User: The target is a CarD-like/TRCF RNAP-interacting domain-containing protein from Eubacteriales, with this sequence: MYQAGEFIVYGTNSVCRVESIGKPPFETEEDKLYYTLVPVTGTETIYIPTDSPVFTRPVISREKAEELINSIPDIEEDHFVCHSVRMANEHYQAALQSHDCEELVQLIKTVYAKSRRHGRRVSQVDQRYRKRAEELLNSELSVALGIPLKEVPAYINQRIGKLEKKTAKKTAE

The starting binder is a nanobody, numbered sequentially along its chain: QLQLVESGGGLVQAGGSMRLSCAASRNTVDLSVGWHRQAPGKQRELVAKIYRGITDYADSVKGRFTISRDNTKNTVYLQMNSLKVEDTAVYYCAAENPPIGAYYWGQGTQVTVSS

How does it sit on the target?

Reply: All structures and binding changes here are computed predictions, not observations. The binder's CDR3 and the framework after it run alongside a target strand, with backbone hydrogen bonds joining binder Y103 to target Y47 and binder W105 to target T45.

In CDR3, I100 rests against target P53 and V54, Y103 against target F26, T28 and Y34, and Y104 against target I46. In the framework, W105 meets target F26 and Y47, Q107 touches target T43, and Q1 and Q3 contact target E44.

User: What happens with G to Y at position 101 and Y to F at position 104 in the binder?

Reply: This variant underperforms the start in silico. Binder G101 only grazes target Y34, Y47 and P49, so tyrosine adds a large ring where there was no side chain. Phenylalanine keeps the ring that meets target I46 but drops its hydroxyl. The variant has no reliable pose, leaving the cause unclear, and the start remains the working design.

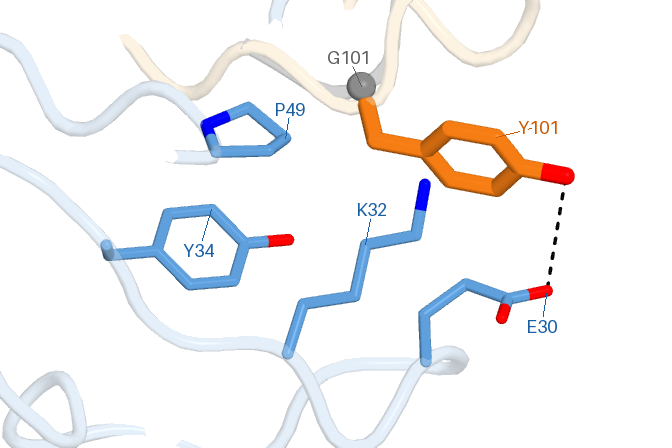
G to Y at position 101, with the old residue in gray, the new side chain in orange, and target E30, K32, Y34 and P49 in blue. Throughout, dashed lines are the polar contacts of just the one model drawn; the discussion ignores those that don't recur across predictions.

User: How about I to L at position 100 with Y to T at position 104?

Reply: The predicted effect is strongly negative. Leucine moves the branch point of the side chain facing target P53 and V54, while threonine offers target I46 much less nonpolar surface than a ring does. Poorer packing at either site is plausible, though the new contacts cannot be placed with confidence.

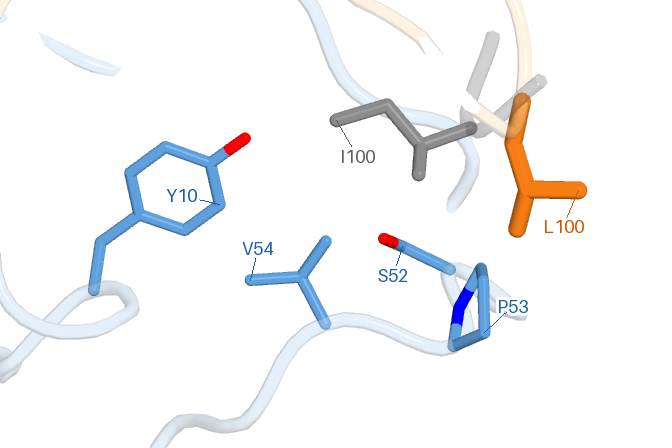
I to L at position 100, overlaid on the working design's pose beside target Y10, S52, P53 and V54.

User: And A to G at position 102 with Y to W at position 104?

Reply: That pair is expected to reduce affinity greatly, and no dependable pose emerges. Binder A102 lightly touches target Y10, Y47 and I48; glycine removes its methyl group and loosens the backbone next to the strand pairing. Tryptophan may also be too bulky beside target I46. Either replacement could be responsible.

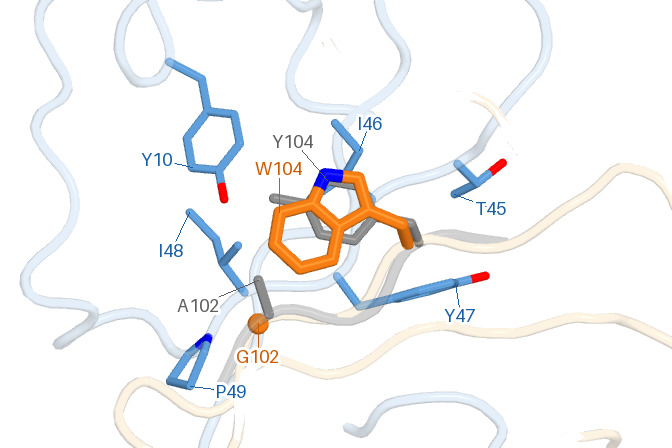
Y to W at position 104 and A to G at position 102, with target Y10 and the stretch from T45 to P49.

User: What about D to E at position 56 and I to T at position 100?

Reply: The predicted effect is negative. Binder D56, in CDR2, has no lasting contact with the target, and glutamate keeps its charge. Threonine puts a hydroxyl where isoleucine met the nonpolar target residues P53 and V54. That mismatch seems the likelier cause, but the variant's placement is uncertain.

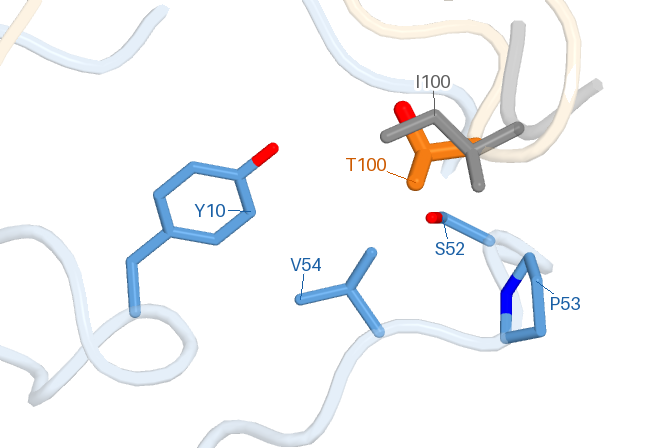
I to T at position 100, near target Y10, S52, P53 and V54.

User: Suppose the replacements are G to L at position 101, A to L at position 102 and Y to S at position 104.

Reply: The variant underperforms by a wide margin in silico. Two tiny binder residues that skim the target around Y47 become bulky, while the ring against target I46 gives way to a small polar group. Crowding and lost packing are both reasonable guesses, with no trustworthy pose to separate them.

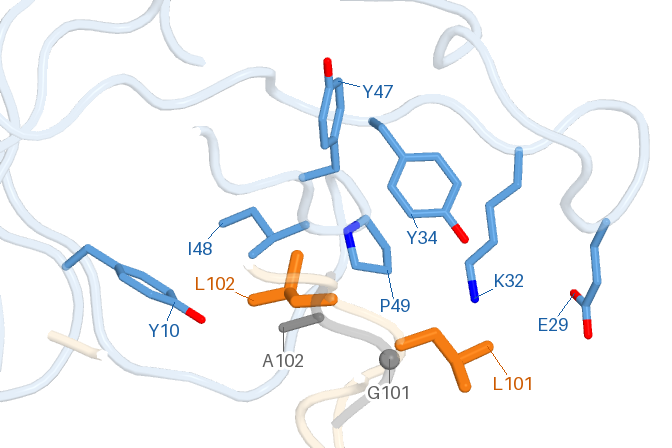
G to L at position 101 and A to L at position 102, superimposed on the working design's pose near target Y10, Y34, Y47, I48 and P49.

User: What does G to I at position 101 do alongside Y to R at position 104?

Reply: Together they are expected to reduce affinity sharply. Isoleucine restricts the backbone where glycine brushed target P49, and arginine brings a flexible, charged side chain to the position facing hydrophobic target I46. The latter looks chemically ill suited, although the prediction does not settle on a binding arrangement.

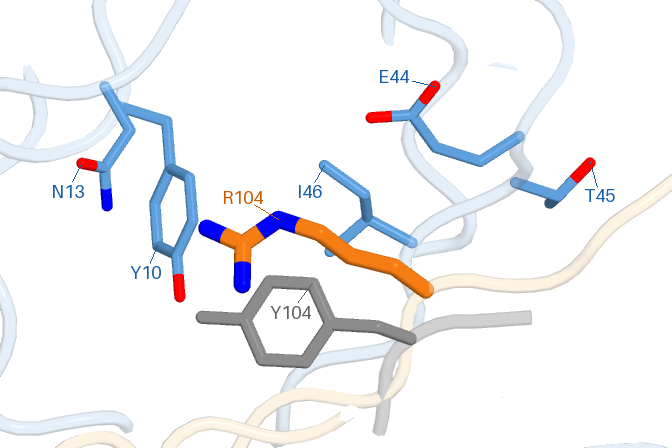
Y to R at position 104, with target Y10, N13, E44, T45 and I46.

User: How about I to V at position 100, G to A at position 101 and Y to F at position 104?

Reply: This variant outperforms the start in silico and becomes the working design. Binder V100 keeps the contact with target P53 and V54, and binder F104 keeps the one with target I46, so that packing needs no hydroxyl. Binder A101 now rests on target P49, which glycine only grazed. A snugger nonpolar fit may explain the gain, but the credit belongs to the three replacements together.

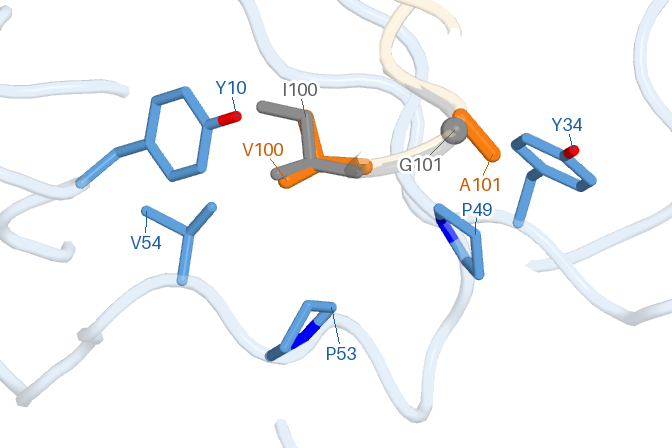
I to V at position 100 and G to A at position 101, among target Y10, Y34, P49, P53 and V54.

User: From there, what about V to F at position 100, A to Y at position 101 and F to V at position 104?

Reply: A large negative effect is predicted. Adjacent aromatic rings replace the compact side chains on target P49, P53 and V54, while the ring on target I46 is removed. This may overfill one patch and underfill the other, though the new geometry is unresolved.

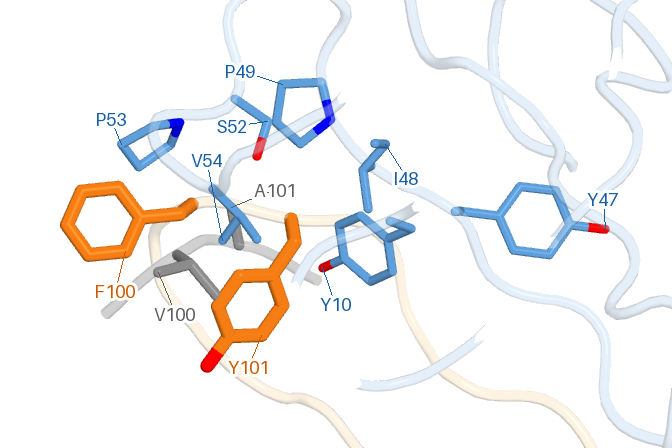
V to F at position 100 and A to Y at position 101, overlaid on the working design's pose near target Y47, P49, P53 and V54.

User: And P to L at position 98, A to G at position 101 and F to Y at position 104?

Reply: The predicted effect is about neutral, so the working design stays. Neither residue at binder position 98 contacts the target steadily. Glycine gives up alanine's packing on target P49 for a glancing touch, and tyrosine meets target I46 as phenylalanine does. Undoing two earlier replacements at little cost hints that binder V100 matters, but the added leucine prevents a clean test.

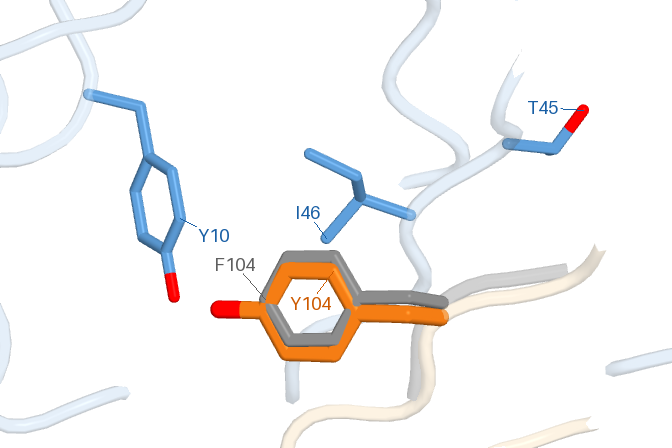
F to Y at position 104, beside target Y10, T45 and I46.

User: What comes of A to Y at position 101 with F to E at position 104?

Reply: In silico, it falls far short, underperforming the working design and yielding no reliable pose. Tyrosine enlarges the side chain on target P49, and glutamate replaces the ring on target I46 with a carboxylate. Burying charge against a hydrocarbon is costly, which makes glutamate a reasonable suspect.

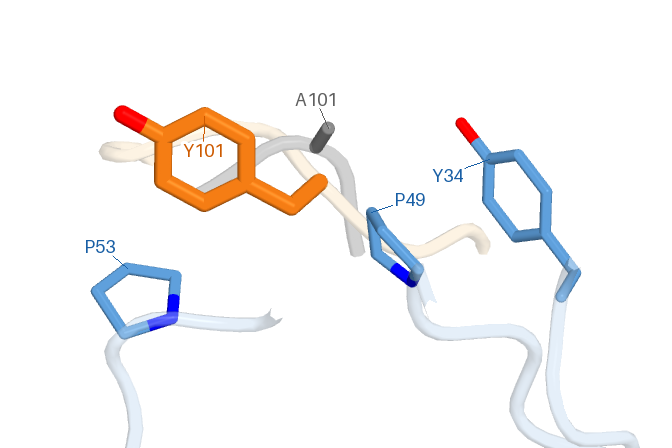
A to Y at position 101, placed on the working design's pose with target Y34, P49 and P53.

User: What about E to K at position 96 with A to Y at position 101?

Reply: This pair is expected to enhance affinity, and both replacements enter the working design. Binder E96, in CDR3, had no steady partner, whereas K96 forms a salt bridge with target E29, in an acidic loop. Binder Y101 keeps alanine's contact with target P49, extends onto target E30 and K32, and makes a backbone hydrogen bond to target Y34. Elsewhere, a backbone hydrogen bond between binder Q1 and target N13 is lost.

Binder Y101 also appears in variants that underperform, including one with F104. Its value therefore seems to depend on context, perhaps K96 or V100, or the lysine may supply most of the gain.

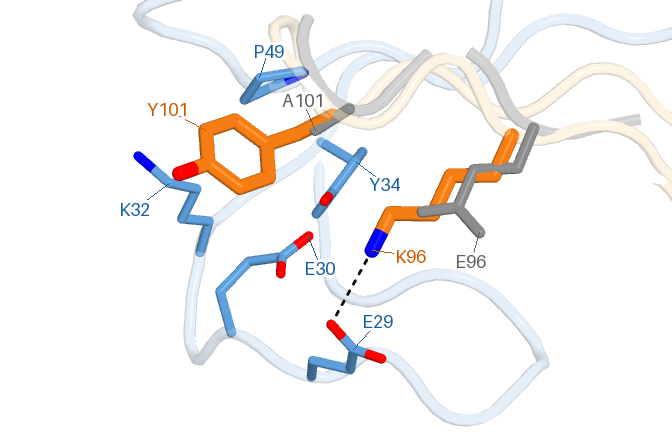
A to Y at position 101 and E to K at position 96, with target E29, E30, K32, Y34 and P49.

User: How do L to Y at position 31 and N to D at position 97 fare?

Reply: Their predicted effect is positive, and this variant becomes the working design. Binder position 31 lies in CDR1 and position 97 in CDR3, and neither holds a steady target contact before or after. An influence on loop shape is possible, but the contacts do not explain the result.

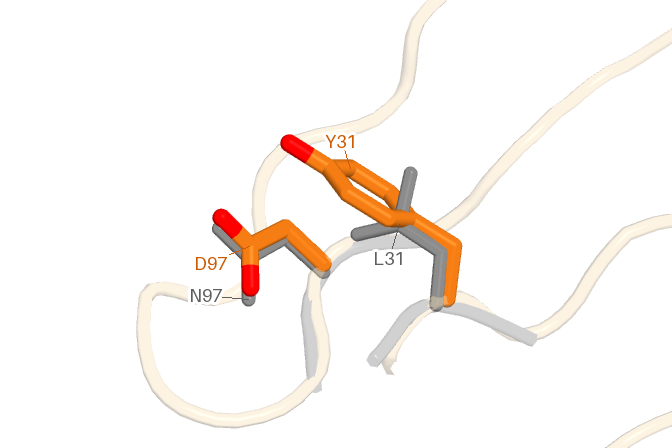
L to Y at position 31 and N to D at position 97, with no target residue near enough to be drawn.

User: What happens with Y to L at position 101 and Y to V at position 103?

Reply: The variant underperforms heavily in silico. In the working design, binder Y103 nestles against target F26, T28, Y34 and Y47, hydrogen bonds to target E30, and pairs its backbone with target Y47. Valine lacks that reach and the hydroxyl, while leucine removes the ring lying across target E30, K32 and P49. No convincing pose remains, plausibly because so much aromatic surface is gone.

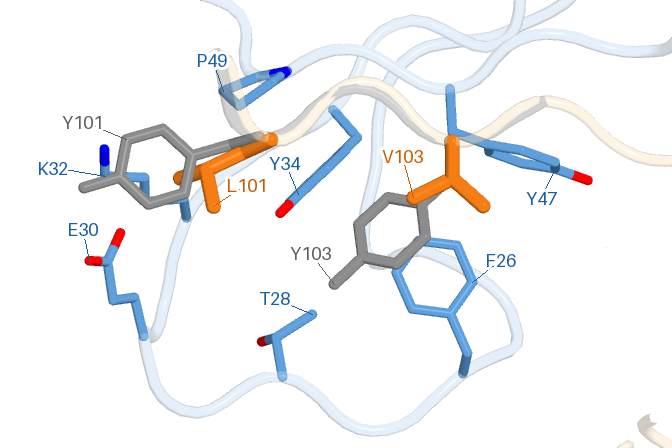
Y to V at position 103 and Y to L at position 101, among target F26, T28, E30, K32, Y34, Y47 and P49.

User: And K to R at position 49 with Y to I at position 103?

Reply: These are expected to reduce affinity substantially, and the binder's placement becomes uncertain. Binder K49, in CDR2, only brushes target E29, and arginine preserves its charge. The likelier cause is isoleucine, which is hydrophobic but cannot mimic a flat ring among target F26, Y34 and Y47 or offer a hydroxyl to target E30.

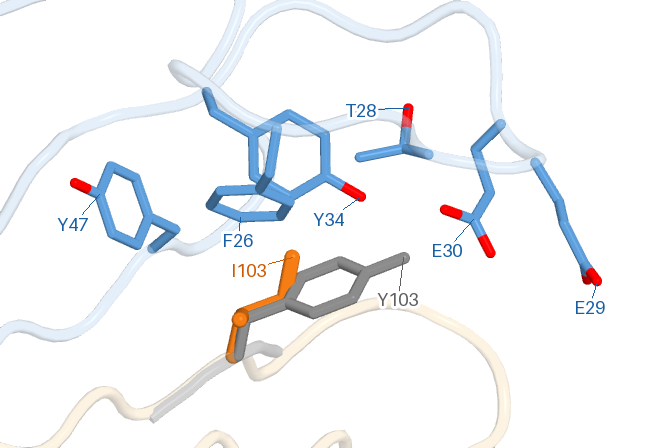
Y to I at position 103, overlaid on the working design's pose with target F26, T28, E29, E30, Y34 and Y47.

User: What about V to L at position 100, Y to G at position 101 and Y to A at position 103?

Reply: The predicted effect is markedly negative. Leucine lengthens the side chain facing target P53 and V54, and the other replacements strip away both rings that engage the target around E30 and Y34. Lost packing probably dominates, though there is no firm pose to confirm it.

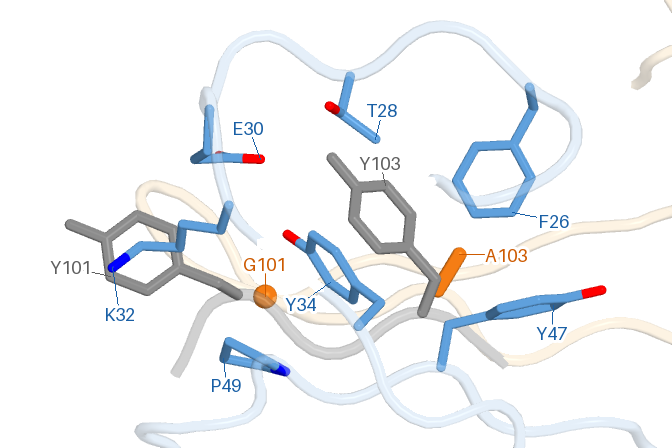
Y to A at position 103 and Y to G at position 101, superimposed on the working design's pose near target F26, E30, K32, Y34, Y47 and P49.

User: How about R to I at position 26 with A to G at position 102?

Reply: This variant greatly underperforms the working design in silico and cannot be confidently positioned. Binder R26, in CDR1, just reaches target N13, and binder A102 skims target Y10, Y47 and I48. Such light contacts hardly explain the loss. Both variants with G102 fare poorly, suggesting that flexibility beside the paired backbone is costly, but neither isolates it.

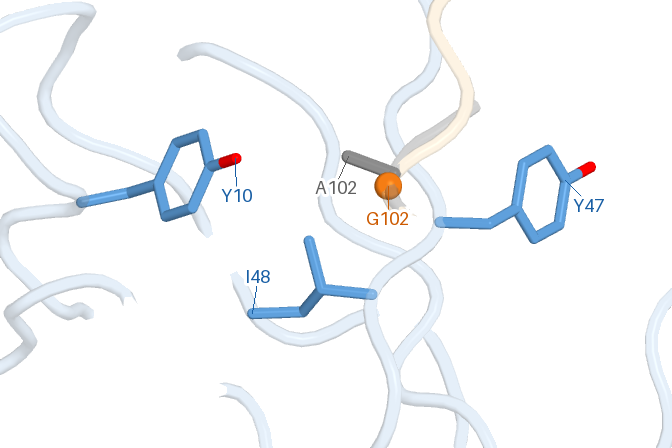
A to G at position 102, beside target Y10, Y47 and I48.

User: Which design comes out best overall?

Reply: It is the one carrying Y31, K96, D97, V100, Y101 and F104. It far outperforms the start in silico, with moderate confidence in its predicted interface. Its sequence is: QLQLVESGGGLVQAGGSMRLSCAASRNTVDYSVGWHRQAPGKQRELVAKIYRGITDYADSVKGRFTISRDNTKNTVYLQMNSLKVEDTAVYYCAAKDPPVYAYFWGQGTQVTVSS

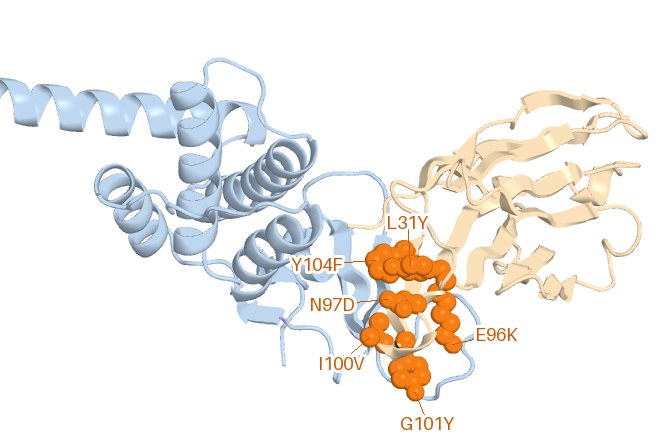
The whole final complex, with the target in pale blue, the binder in pale orange, and side chains that differ from the start as orange spheres.

User: What does this target want from a binder?

Reply: The predictions favor backbone pairing with target T45 and Y47, supported by aromatic side chains. Binder Y103 and W105 supply both, packing around target F26 and Y47, although W105 is never varied. Binder position 104 suits phenylalanine or tyrosine against target I46, and position 100 suits a compact nonpolar residue such as valine against target P53 and V54. Near the acidic loop, the favored combination is binder Y101 with K96, whose salt bridges reach both target E29 and E30 in the final design. Binder Y31 and D97 are favored as a pair, without steady contacts.

With the caution that every variant combines replacements, the predictions argue against losing the ring at binder position 103, putting small, charged or oversized residues at 104, using leucine, phenylalanine or threonine at 100, and exchanging alanine at 102 for glycine or leucine.